# Questions at the C23 Edge: Rounds of Replacement in a Nanobody

Target sequence: MPSTLQKKDQLRVSTNIEGTPVCIARDAKPERIIRIYQQWHGPTEAHCDSGRTYYKIRTSKGIVCDIYREDMSQTWHIGQIYS

Starting nanobody: QVQLQESGGGLVQAGGSLRLSCAASGSTIIGNLMTWYRQAPGKQREWVATMYSESFIFYASSVEGRFTLSRDNAKNTVYLQMNSLKPEDTAVYYCNLDSEEGEYWGQGTQVTVSS

Predicted structure:
């Protein structure tokens, strides 16, 4: 399910029909996700009972980072940047 | 071989509209980034708009609200509807296809907006 929220501090993500991320936009211009190294489920903030789905990715611009979706809100965020 | 053919450019007065087309052959537009750039004389090439899907479209701030990117998948063609044109929009407009196999460019189409 693609992200429908477009706020300045949120990551915009397009997903395929299985819900796998395929493109992101951190700034105005989007980047393709060319590789997903890992996928895992992690904890939320202490006051929320829903989880997060994390992806470690490489983009077409060469960035390696984590992105995650808040499972309840279906909003996307950037996590750790490795490169 | 991948080819991109732009069309629809021309001379128009300020406030007018034009629709540019980019017909692709040798590669599908589906699943690839389709981008319009423009270049005015003596200036660097400027990003205008990019489409990955109907729900994943982005515009440069200078054109947002005036330009609309769309596509016809059966014709393997992307469109740039340009409304409320300004003299500052005068440029050669280039179509770009960015895929895993490579990045491809059209030859460009001239847009001239007179005051």
């Amino acid at each position: 399910m693609p992200s429908t929220l477009q706020k300045k501090d949120q990551l915009r993500v397009s997903t395929n029909i299985e819900g796998t991320p395929v493109c992101i936009a951190r700034d105005a211009k989007p980047e393709r996700i060319i590789r997903i190294y890992q996928q895992w489920h992690g904890p939320t903030e202490a006051h929320c009972d829903s989880g997060r789905t994390y992806y470690k990715i490489r983009t077409s611009k060469g960035i390696v980072c984590d992105i995650y979706r808040e499972d309840m809100s279906q909003t996307w965020h950037i996590g750790q940047i490795y490169s | 071989q991948v080819q991109l053919q732009e069309s629809g450019g021309g001379l128009v007065q300020a406030g007018g509209s034009l629709r540019l087309s980019c017909a692709a052959s040798g590669s599908t537009i589906i699943g690839n980034l389709m981008t319009w750039y423009r270049q005015a004389p003596g200036k660097q090439r400027e990003w205008v708009a990019t489409m990955y899907s109907e729900s994943f479209i982005f515009y440069a701030s200078s054109v947002e609200g005036r330009f609309t990117l769309s596509r016809d998948n059966a014709k393997n063609t992307v469109y740039l509807q340009m409304n409320s044109l300004k003299p500052e929009d005068t440029a050669v407009y280039y179509c770009n296809l960015d895929s895993e196999e490579g990045e491809y460019w059209g030859q460009g189409t001239q847009v001239t907006v007179s005051s």

The target is the cytotoxic translational repressor of a toxin-antitoxin stability system from a Chloroflexota bacterium. The binder is a nanobody, numbered straight along the chain shown, not by an antibody scheme. Every structure and outcome here is computed, not measured: likely, perhaps, but untested.

The site on the target combines strand residues (R12 to T15, V22 to A25) with loop residues (N16, I17, A28, K29, P30, R32). It offers nonpolar surface around C23 and P30, and positive charge at R12, K29 and R32.

In the starting model, the binder's L33 (CDR1) lies against the target's C23, P30, E31 and R32. In CDR2, T50 meets P30, Y52 covers S14, V22 and C23, F56 spans R12 to S14, C23, I24 and P30, and F58 touches R12, A25 and P30. In CDR3, D98 forms a salt bridge with R32, and the backbone of S99 hydrogen-bonds to R32. From the framework, Y37 hydrogen-bonds to K29 and W47 rests on A28 and K29.

Each round changes the parent sequence, meaning the best design so far. Replacements are carried forward only when predicted binding improves.

## S53→N

Q: S53 sits in CDR2. What happens when asparagine replaces this small polar residue?

A: Predicted binding is essentially unchanged, so the parent sequence stays. S53 only grazes the target's S14, and N53 does the same. The likely reason is that one small, uncharged polar side chain has been exchanged for another at the margin of the interface.

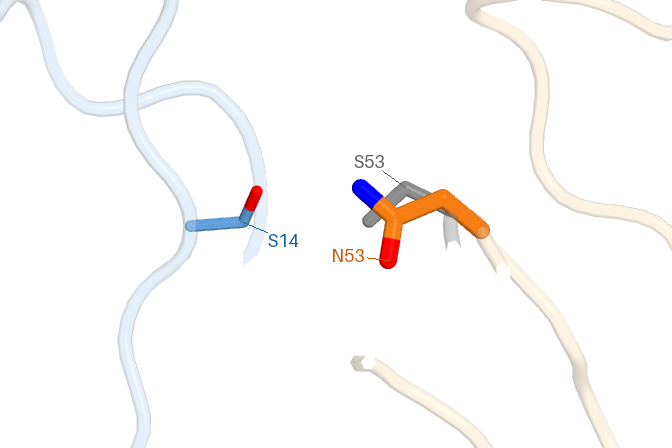
Close-up of S53→N near the target's S14, with the old side chain in gray, the new one in orange and the target in blue. Dashes in these pictures mark polar contacts in a single prediction; the text counts only contacts that most of the models share.

## L33→Y + F56→V + S99→D

Q: This round touches three loops at once: CDR1, CDR2 and CDR3. How does the trio fare?

A: The variant is predicted to bind worse. In the parent sequence, L33 and F56 cover much of the nonpolar surface around C23 and P30, while the S99 backbone bonds to R32. The model finds no dependable placement for the variant, so its new contacts can't be read. Valine's smaller, non-aromatic side chain may cover less than F56 did, but the round can't assign blame among the three.

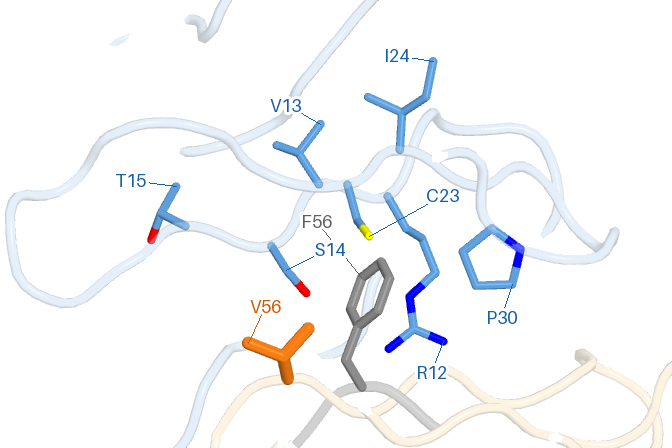
Close-up of F56→V with the target's R12, V13, S14, T15, C23, I24 and P30.

## L33→K + F56→G + E100→D

Q: Positions 33 and 56 change again, now with E100 in CDR3. What do lysine, glycine and aspartate do together?

A: The predicted effect is strongly negative. L33 and F56 give up the same broad contacts as before, while E100 had only a marginal touch on R32. Again no reliable pose emerges. Glycine has no side chain with which to replace the phenylalanine's coverage, which probably hurts, though the three replacements are not separated.

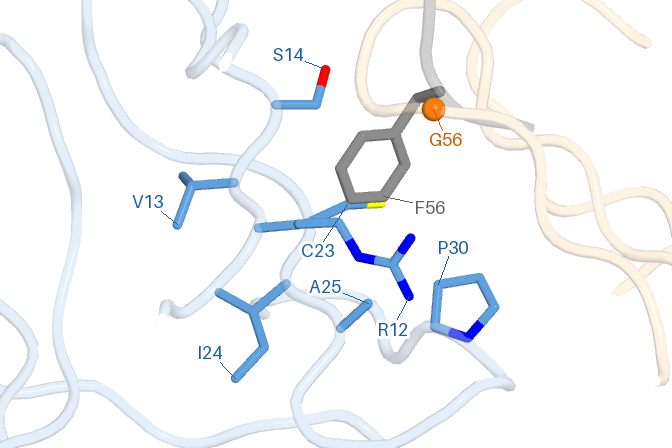
Close-up of F56→G, laid onto the earlier design's pose, with the target's R12, V13, S14, C23, I24, A25 and P30.

## L33→I + S55→V + S99→K

Q: Isoleucine at 33 is a gentle change in chemistry; valine at 55 (CDR2) and lysine at 99 (CDR3) are less so. Where does the combination land?

A: Much lower: it is predicted to diminish binding severely. L33 had its four-residue contact and S99 its backbone bond to R32, while S55 had no steady partner. The variant's pose is too uncertain to interpret. One plausible inference is that lysine brings positive charge close to the already positive R32.

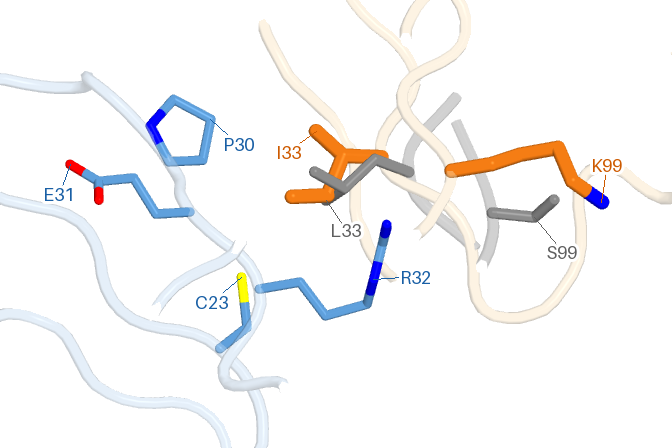
Close-up of L33→I and S99→K with the target's C23, P30, E31 and R32.

## F56→R

Q: Here F56 changes alone. Can a long, charged arginine stand in for the aromatic ring in CDR2?

A: Apparently not; predicted binding is far weaker. F56 lies across R12, V13, S14, C23, I24 and P30, and with arginine the model no longer commits to an arrangement. Since this is a single replacement, the loss belongs to position 56. A likely reason is that a positive charge suits neither the nonpolar patch nor neighboring R12.

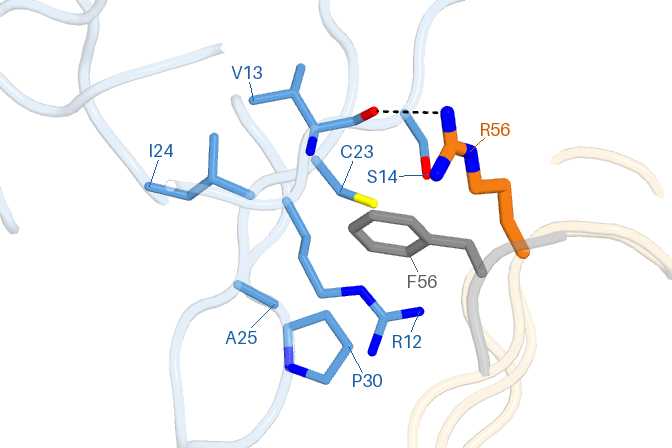
Close-up of F56→R with the target's R12, V13, S14, C23, I24, A25 and P30.

## S55→Y + F56→I + S99→Q

Q: What if position 56 stays nonpolar, as isoleucine, while tyrosine enters at 55 and glutamine at 99?

A: This variant too is predicted to bind worse, though the drop is smaller than for arginine at 56. The parent sequence has the broad F56 contact and the S99 backbone bond to R32, with nothing steady from S55. No trustworthy pose replaces them. Isoleucine keeps the greasy character but loses the aromatic ring, which may matter; the round can't prove it.

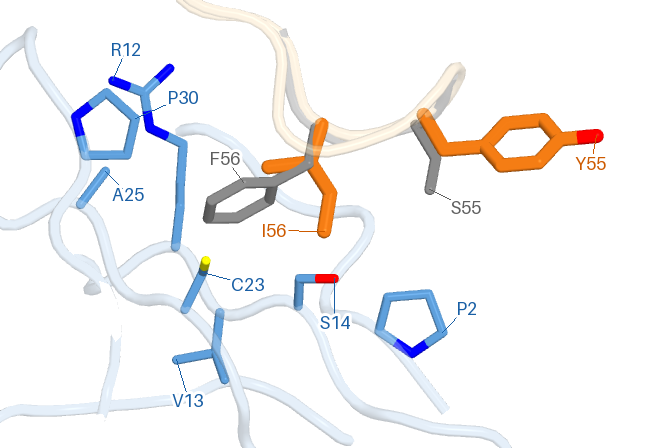
Close-up of F56→I and S55→Y, laid onto the earlier design's pose, with the target's P2, R12, V13, S14, C23, A25 and P30.

## L33→Q

Q: L33 now changes by itself. Does CDR1 accept a polar side chain of similar size?

A: The prediction is a large loss of binding. L33 touches C23, P30, E31 and R32, and the glutamine variant has no pose worth trusting. With no other replacement present, the effect belongs to position 33. Putting a polar group where a nonpolar one met C23 and P30 is the probable cause.

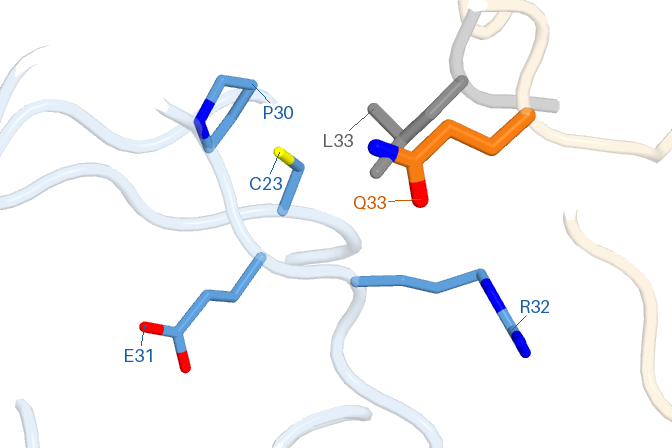
Close-up of L33→Q with the target's C23, P30, E31 and R32.

## F56→V + F58→A + D98→Y

Q: Two CDR2 aromatics shrink while CDR3 trades an acid for a ring. Does the interface survive?

A: Predicted binding comes out about level, but in a different pose, and the parent sequence stays. The D98 salt bridge with R32 is gone. Instead, Y98 lies against K8, R26 and I78, and its side chain hydrogen-bonds to H77 and to the backbone of D9 and I78. V56 meets I63, and A58 has only a faint touch on A28. The new contacts may offset the lost ones, so this round says little about the original site.

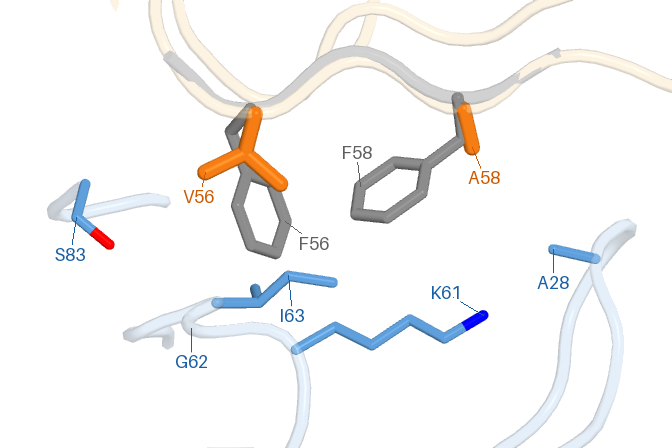
Close-up of F56→V and F58→A, with the old binder laid onto the new pose, beside the target's A28, K61, G62, I63 and S83.

## Y52→D + S55→D

Q: Two aspartates enter CDR2, one replacing an aromatic residue and one a small polar residue. What does the added negative charge do?

A: It is predicted to boost binding, and both replacements carry forward. Y52 covered S14, V22 and C23; D52 hydrogen-bonds to S14 and still touches C23. D55, like S55, has no steady contact. The pose shifts, bringing W47 to D27, E54 to N16 and F58 to S14, while F56 leaves V13 and S99 loses its backbone bond to R32. The new bond to S14 is a reasonable partial explanation, but the two aspartates were not tested apart.

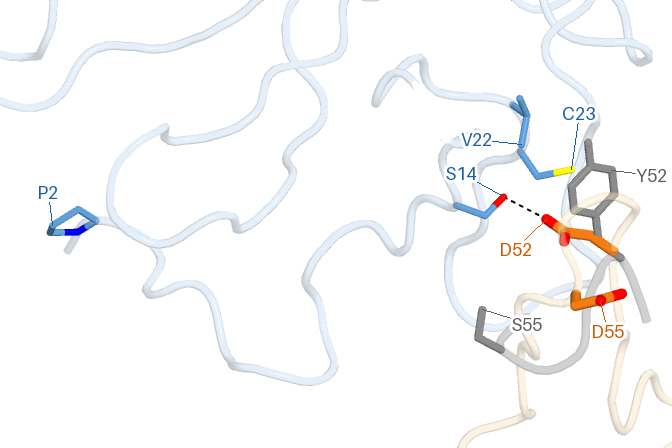
Close-up of Y52→D and S55→D with the target's P2, S14, V22 and C23.

## D98→M

Q: In CDR3, D98 becomes methionine: the charge goes and a flexible nonpolar chain arrives. What follows?

A: Predicted binding falls sharply. In the current parent sequence, D98 forms salt bridges with both K29 and R32, and its backbone hydrogen-bonds to R32. The methionine variant yields no confident arrangement. The likely reason is simple: a neutral side chain can't pair with two positive ones.

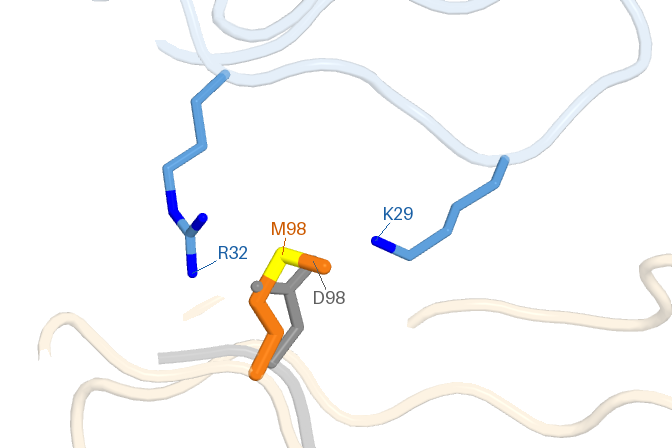
Close-up of D98→M, laid onto the earlier design's pose, with the target's K29 and R32.

## T50→E + F56→L + S99→D

Q: Acids now enter at 50 and 99, with leucine at 56. Is more negative charge useful at these places?

A: Not in this combination, which is predicted to bind much worse. T50 rests on P30, F56 now chiefly meets S14, and S99 only brushes R32. The variant's placement is unreliable. A charged glutamate is a doubtful match for nonpolar P30, but the contacts don't show which replacement does the damage.

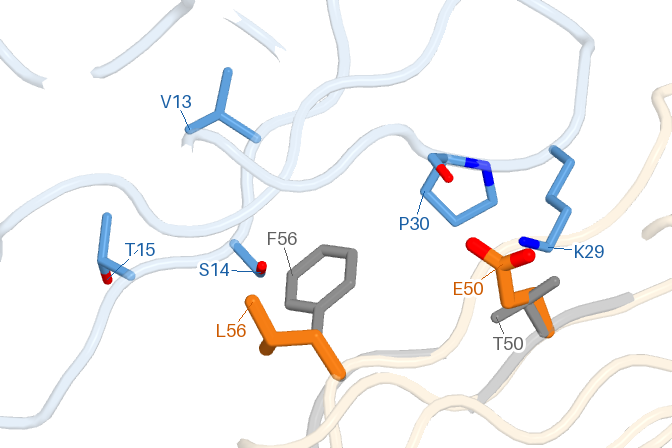
Close-up of T50→E and F56→L, laid onto the earlier design's pose, with the target's V13, S14, T15, K29 and P30.

## L33→V + Y59→L

Q: Leucine 33 loses a little length, and Y59, near the end of CDR2, loses its ring. Is either change small enough to pass?

A: Together they have a strongly negative predicted effect. L33 now leans mainly on R32, and Y59 has only slight contact with R12 and D27. Neither new residue can be placed with confidence. Valine's shorter side chain may reach less well than leucine's, though the pair leaves that unproven.

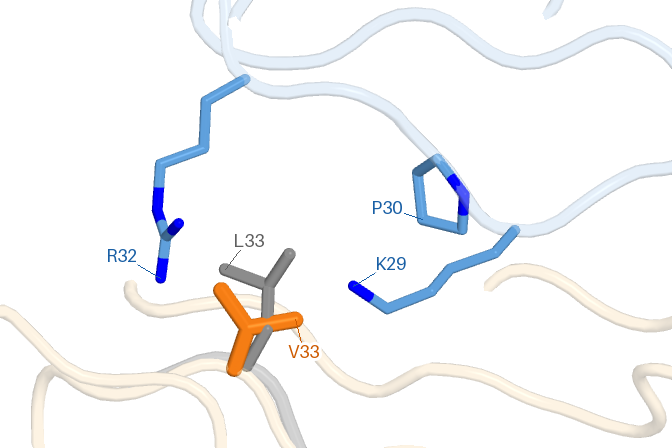
Close-up of L33→V, laid onto the earlier design's pose, with the target's K29, P30 and R32.

## E100→L

Q: E100 in CDR3 is acidic and sits near a positive target residue. What does leucine do in its place?

A: Predicted binding is stronger, and L100 joins the parent sequence. E100 made only marginal contact with R32, whereas L100 lies firmly against it. The gain probably comes from that added contact, with D98 still supplying the negative charge nearby.

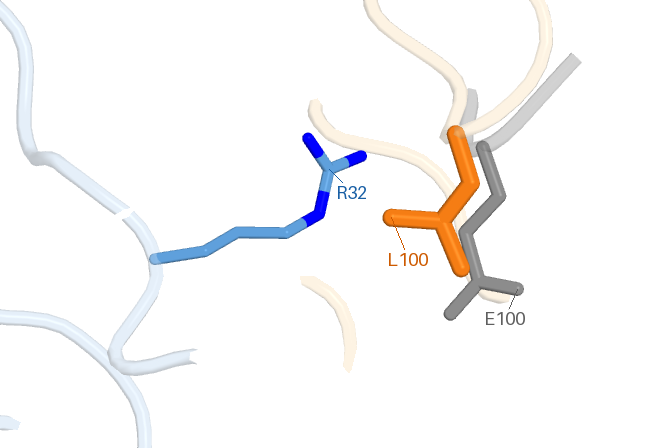
Close-up of E100→L with the target's R32.

## T35→Q + E103→D

Q: T35 in CDR1 grows into glutamine, while E103 in CDR3 shortens to aspartate. How does the pair behave?

A: Badly, according to the model: predicted binding is far weaker. T35 rested on K29 and E103 lightly touched it; Q35 and D103 have no steady contact. D98 also loses its salt bridge with K29. Losing that charge pairing is a likely contributor, but which replacement causes it is unknown.

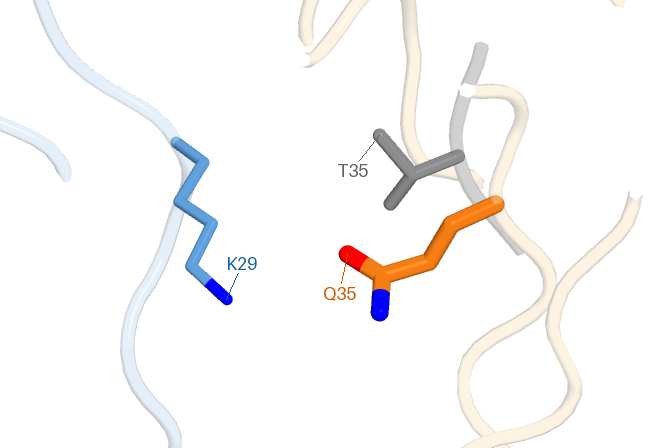
Close-up of T35→Q with the target's K29.

## E101→D

Q: E101 in CDR3 becomes aspartate, keeping its charge but losing length. Does the interface notice?

A: Hardly; the prediction is about the same, and the parent sequence stays. Neither E101 nor D101 has a steady target contact. A like-charged replacement away from the interface would be expected to matter little.

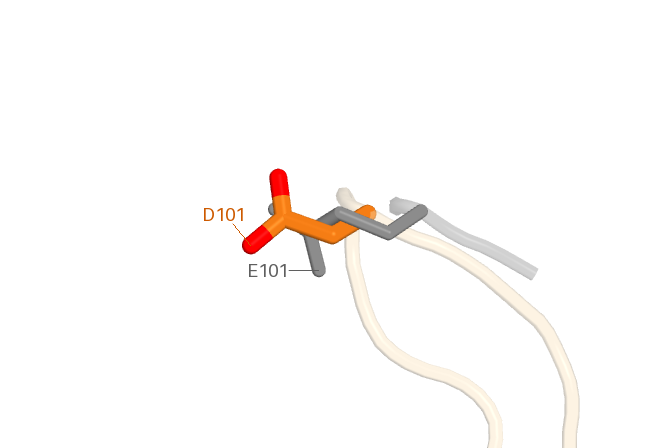
Close-up of E101→D, with no target residue close enough to be drawn.

## L33→I + L100→E

Q: Isoleucine returns to position 33, and position 100 goes back to its original glutamate. What is the joint effect?

A: The pair is predicted to bind far worse. L33 touched C23 and R32, but I33 only skims R32. L100 met R32, while E100 has no steady contact. F58 also leaves C23, and D98 loses its backbone bond to R32. Reduced nonpolar contact probably contributes, without showing how the loss divides between the two.

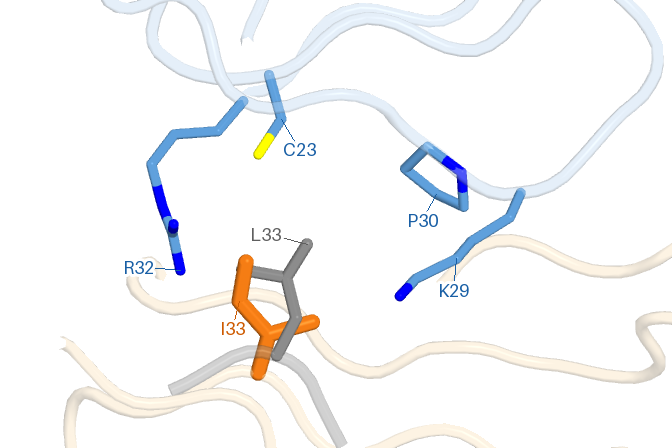
Close-up of L33→I with the target's C23, K29, P30 and R32.

## S53→M + Y59→R + E101→D

Q: Methionine enters at 53 and arginine at 59, both in CDR2, alongside the aspartate at 101 seen before. What does the trio achieve?

A: The predicted effect is positive, and all three carry forward. S53 had no steady contact, but M53 reaches V22, C23 and R32. R59 touches R12 only slightly, as Y59 did, and D101 still contacts nothing. E54 gives up V22. Methionine's longer nonpolar chain is a likely source of the gain. E101→D alone changed little on this same parent sequence, but M53 and R59 remain unseparated.

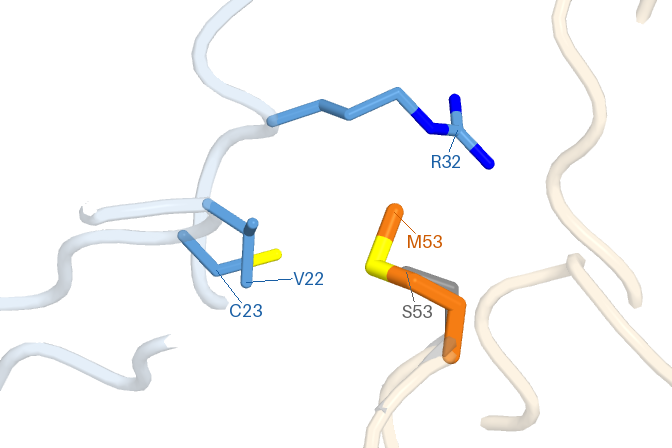
Close-up of S53→M with the target's V22, C23 and R32.

## D52→F

Q: Position 52 began as an aromatic tyrosine and is now aspartate. What does an aromatic phenylalanine do here?

A: It is predicted to diminish binding greatly. D52 hydrogen-bonds to S14 and touches C23; F52 covers S14, V22 and C23 but lacks that bond. The pose shifts: M53 loses C23 and R32, and E54 loses N16. G31 gains a backbone bond to R32, Y37 a hydrogen bond to K29, and F56 a contact with C23. Losing the polar partner for S14 probably outweighs the wider coverage.

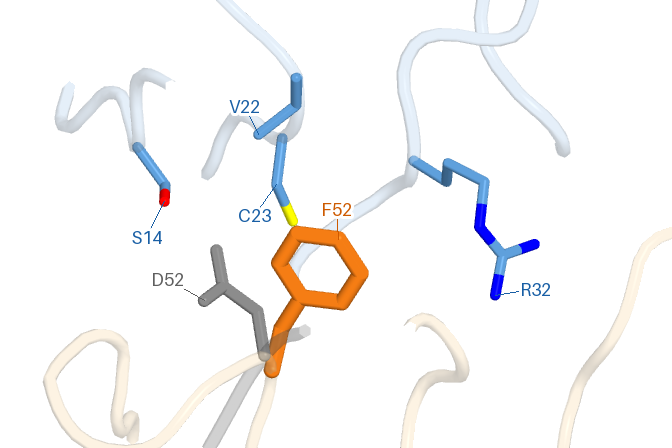
Close-up of D52→F with the target's S14, V22, C23 and R32.

## L100→H

Q: Position 100 has held glutamate and leucine. How does histidine compare with the leucine?

A: The two are predicted to bind about equally well, so leucine stays. L100 lies against R32, while H100 makes only light contact with R32 and I34. The contacts alone don't explain why so little changes.

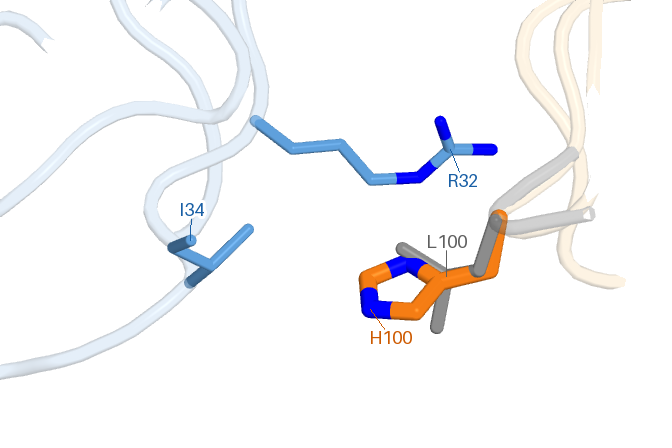
Close-up of L100→H with the target's R32 and I34.

## The Design That Remains

The overall best is the parent sequence left after the last round. It carries Y52→D + S53→M + S55→D + Y59→R + E100→L + E101→D, and is predicted to bind far better than the starting nanobody.

Final nanobody: QVQLQESGGGLVQAGGSLRLSCAASGSTIIGNLMTWYRQAPGKQREWVATMDMEDFIFRASSVEGRFTLSRDNAKNTVYLQMNSLKPEDTAVYYCNLDSLDGEYWGQGTQVTVSS

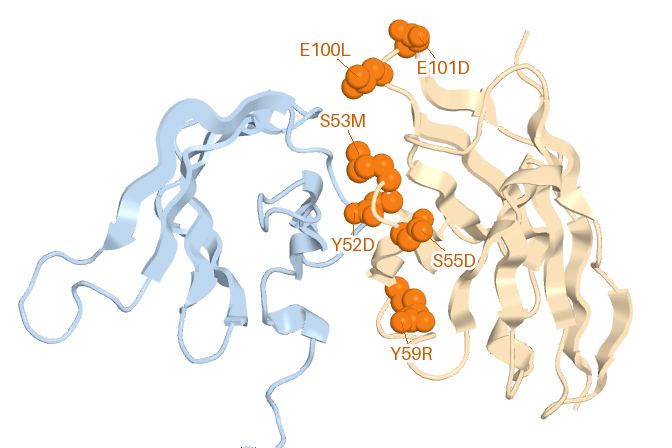
The whole final complex, with the target in pale blue, the binder in pale orange and the side chains that differ from the start as orange spheres.

## What This Target Wants from a Binder

The predictions favor an acid at binder position 98. D98 pairs with the target's K29 and R32, and methionine alone costs a great deal. Tyrosine there was seen only in a trio that moved to another pose.

At position 52, they favor aspartate, which bonds to S14 and touches C23. Its arrival was paired with S55→D, but phenylalanine alone later brings a large predicted loss. Aromatic coverage is no substitute in this setting.

Position 53 appears to suit a long nonpolar side chain. M53 reaches V22, C23 and R32, whereas asparagine, tried in the starting design, changed nothing. Some credit may belong to R59. At position 100, leucine is preferred to glutamate, and histidine does about as well as leucine.

Keep F56 and L33. Arginine at 56 and glutamine at 33 are each heavily penalized alone, and no other residue tried at either position, always in combination, improved the prediction. L33 is not among the final design's main contacts, so its role may be partly indirect.

F58 touches R12, S14, C23, A25 and P30 in the final model, and W47 covers A28, K29 and P30. Both look worth keeping, though W47 was never changed and F58 only within a trio. T50 and T35, which meet P30 and K29, also look best left alone, though neither was tested singly.

Position 101 tolerates aspartate or glutamate. The effect of D55 is unresolved, as it makes no steady contact and was never tested alone.

What to avoid, then, is removing the acid at 98, placing arginine at 56 or glutamine at 33, and giving up the polar partner for S14. The predictions favor a negative charge facing K29 and R32, with nonpolar side chains around C23 and P30.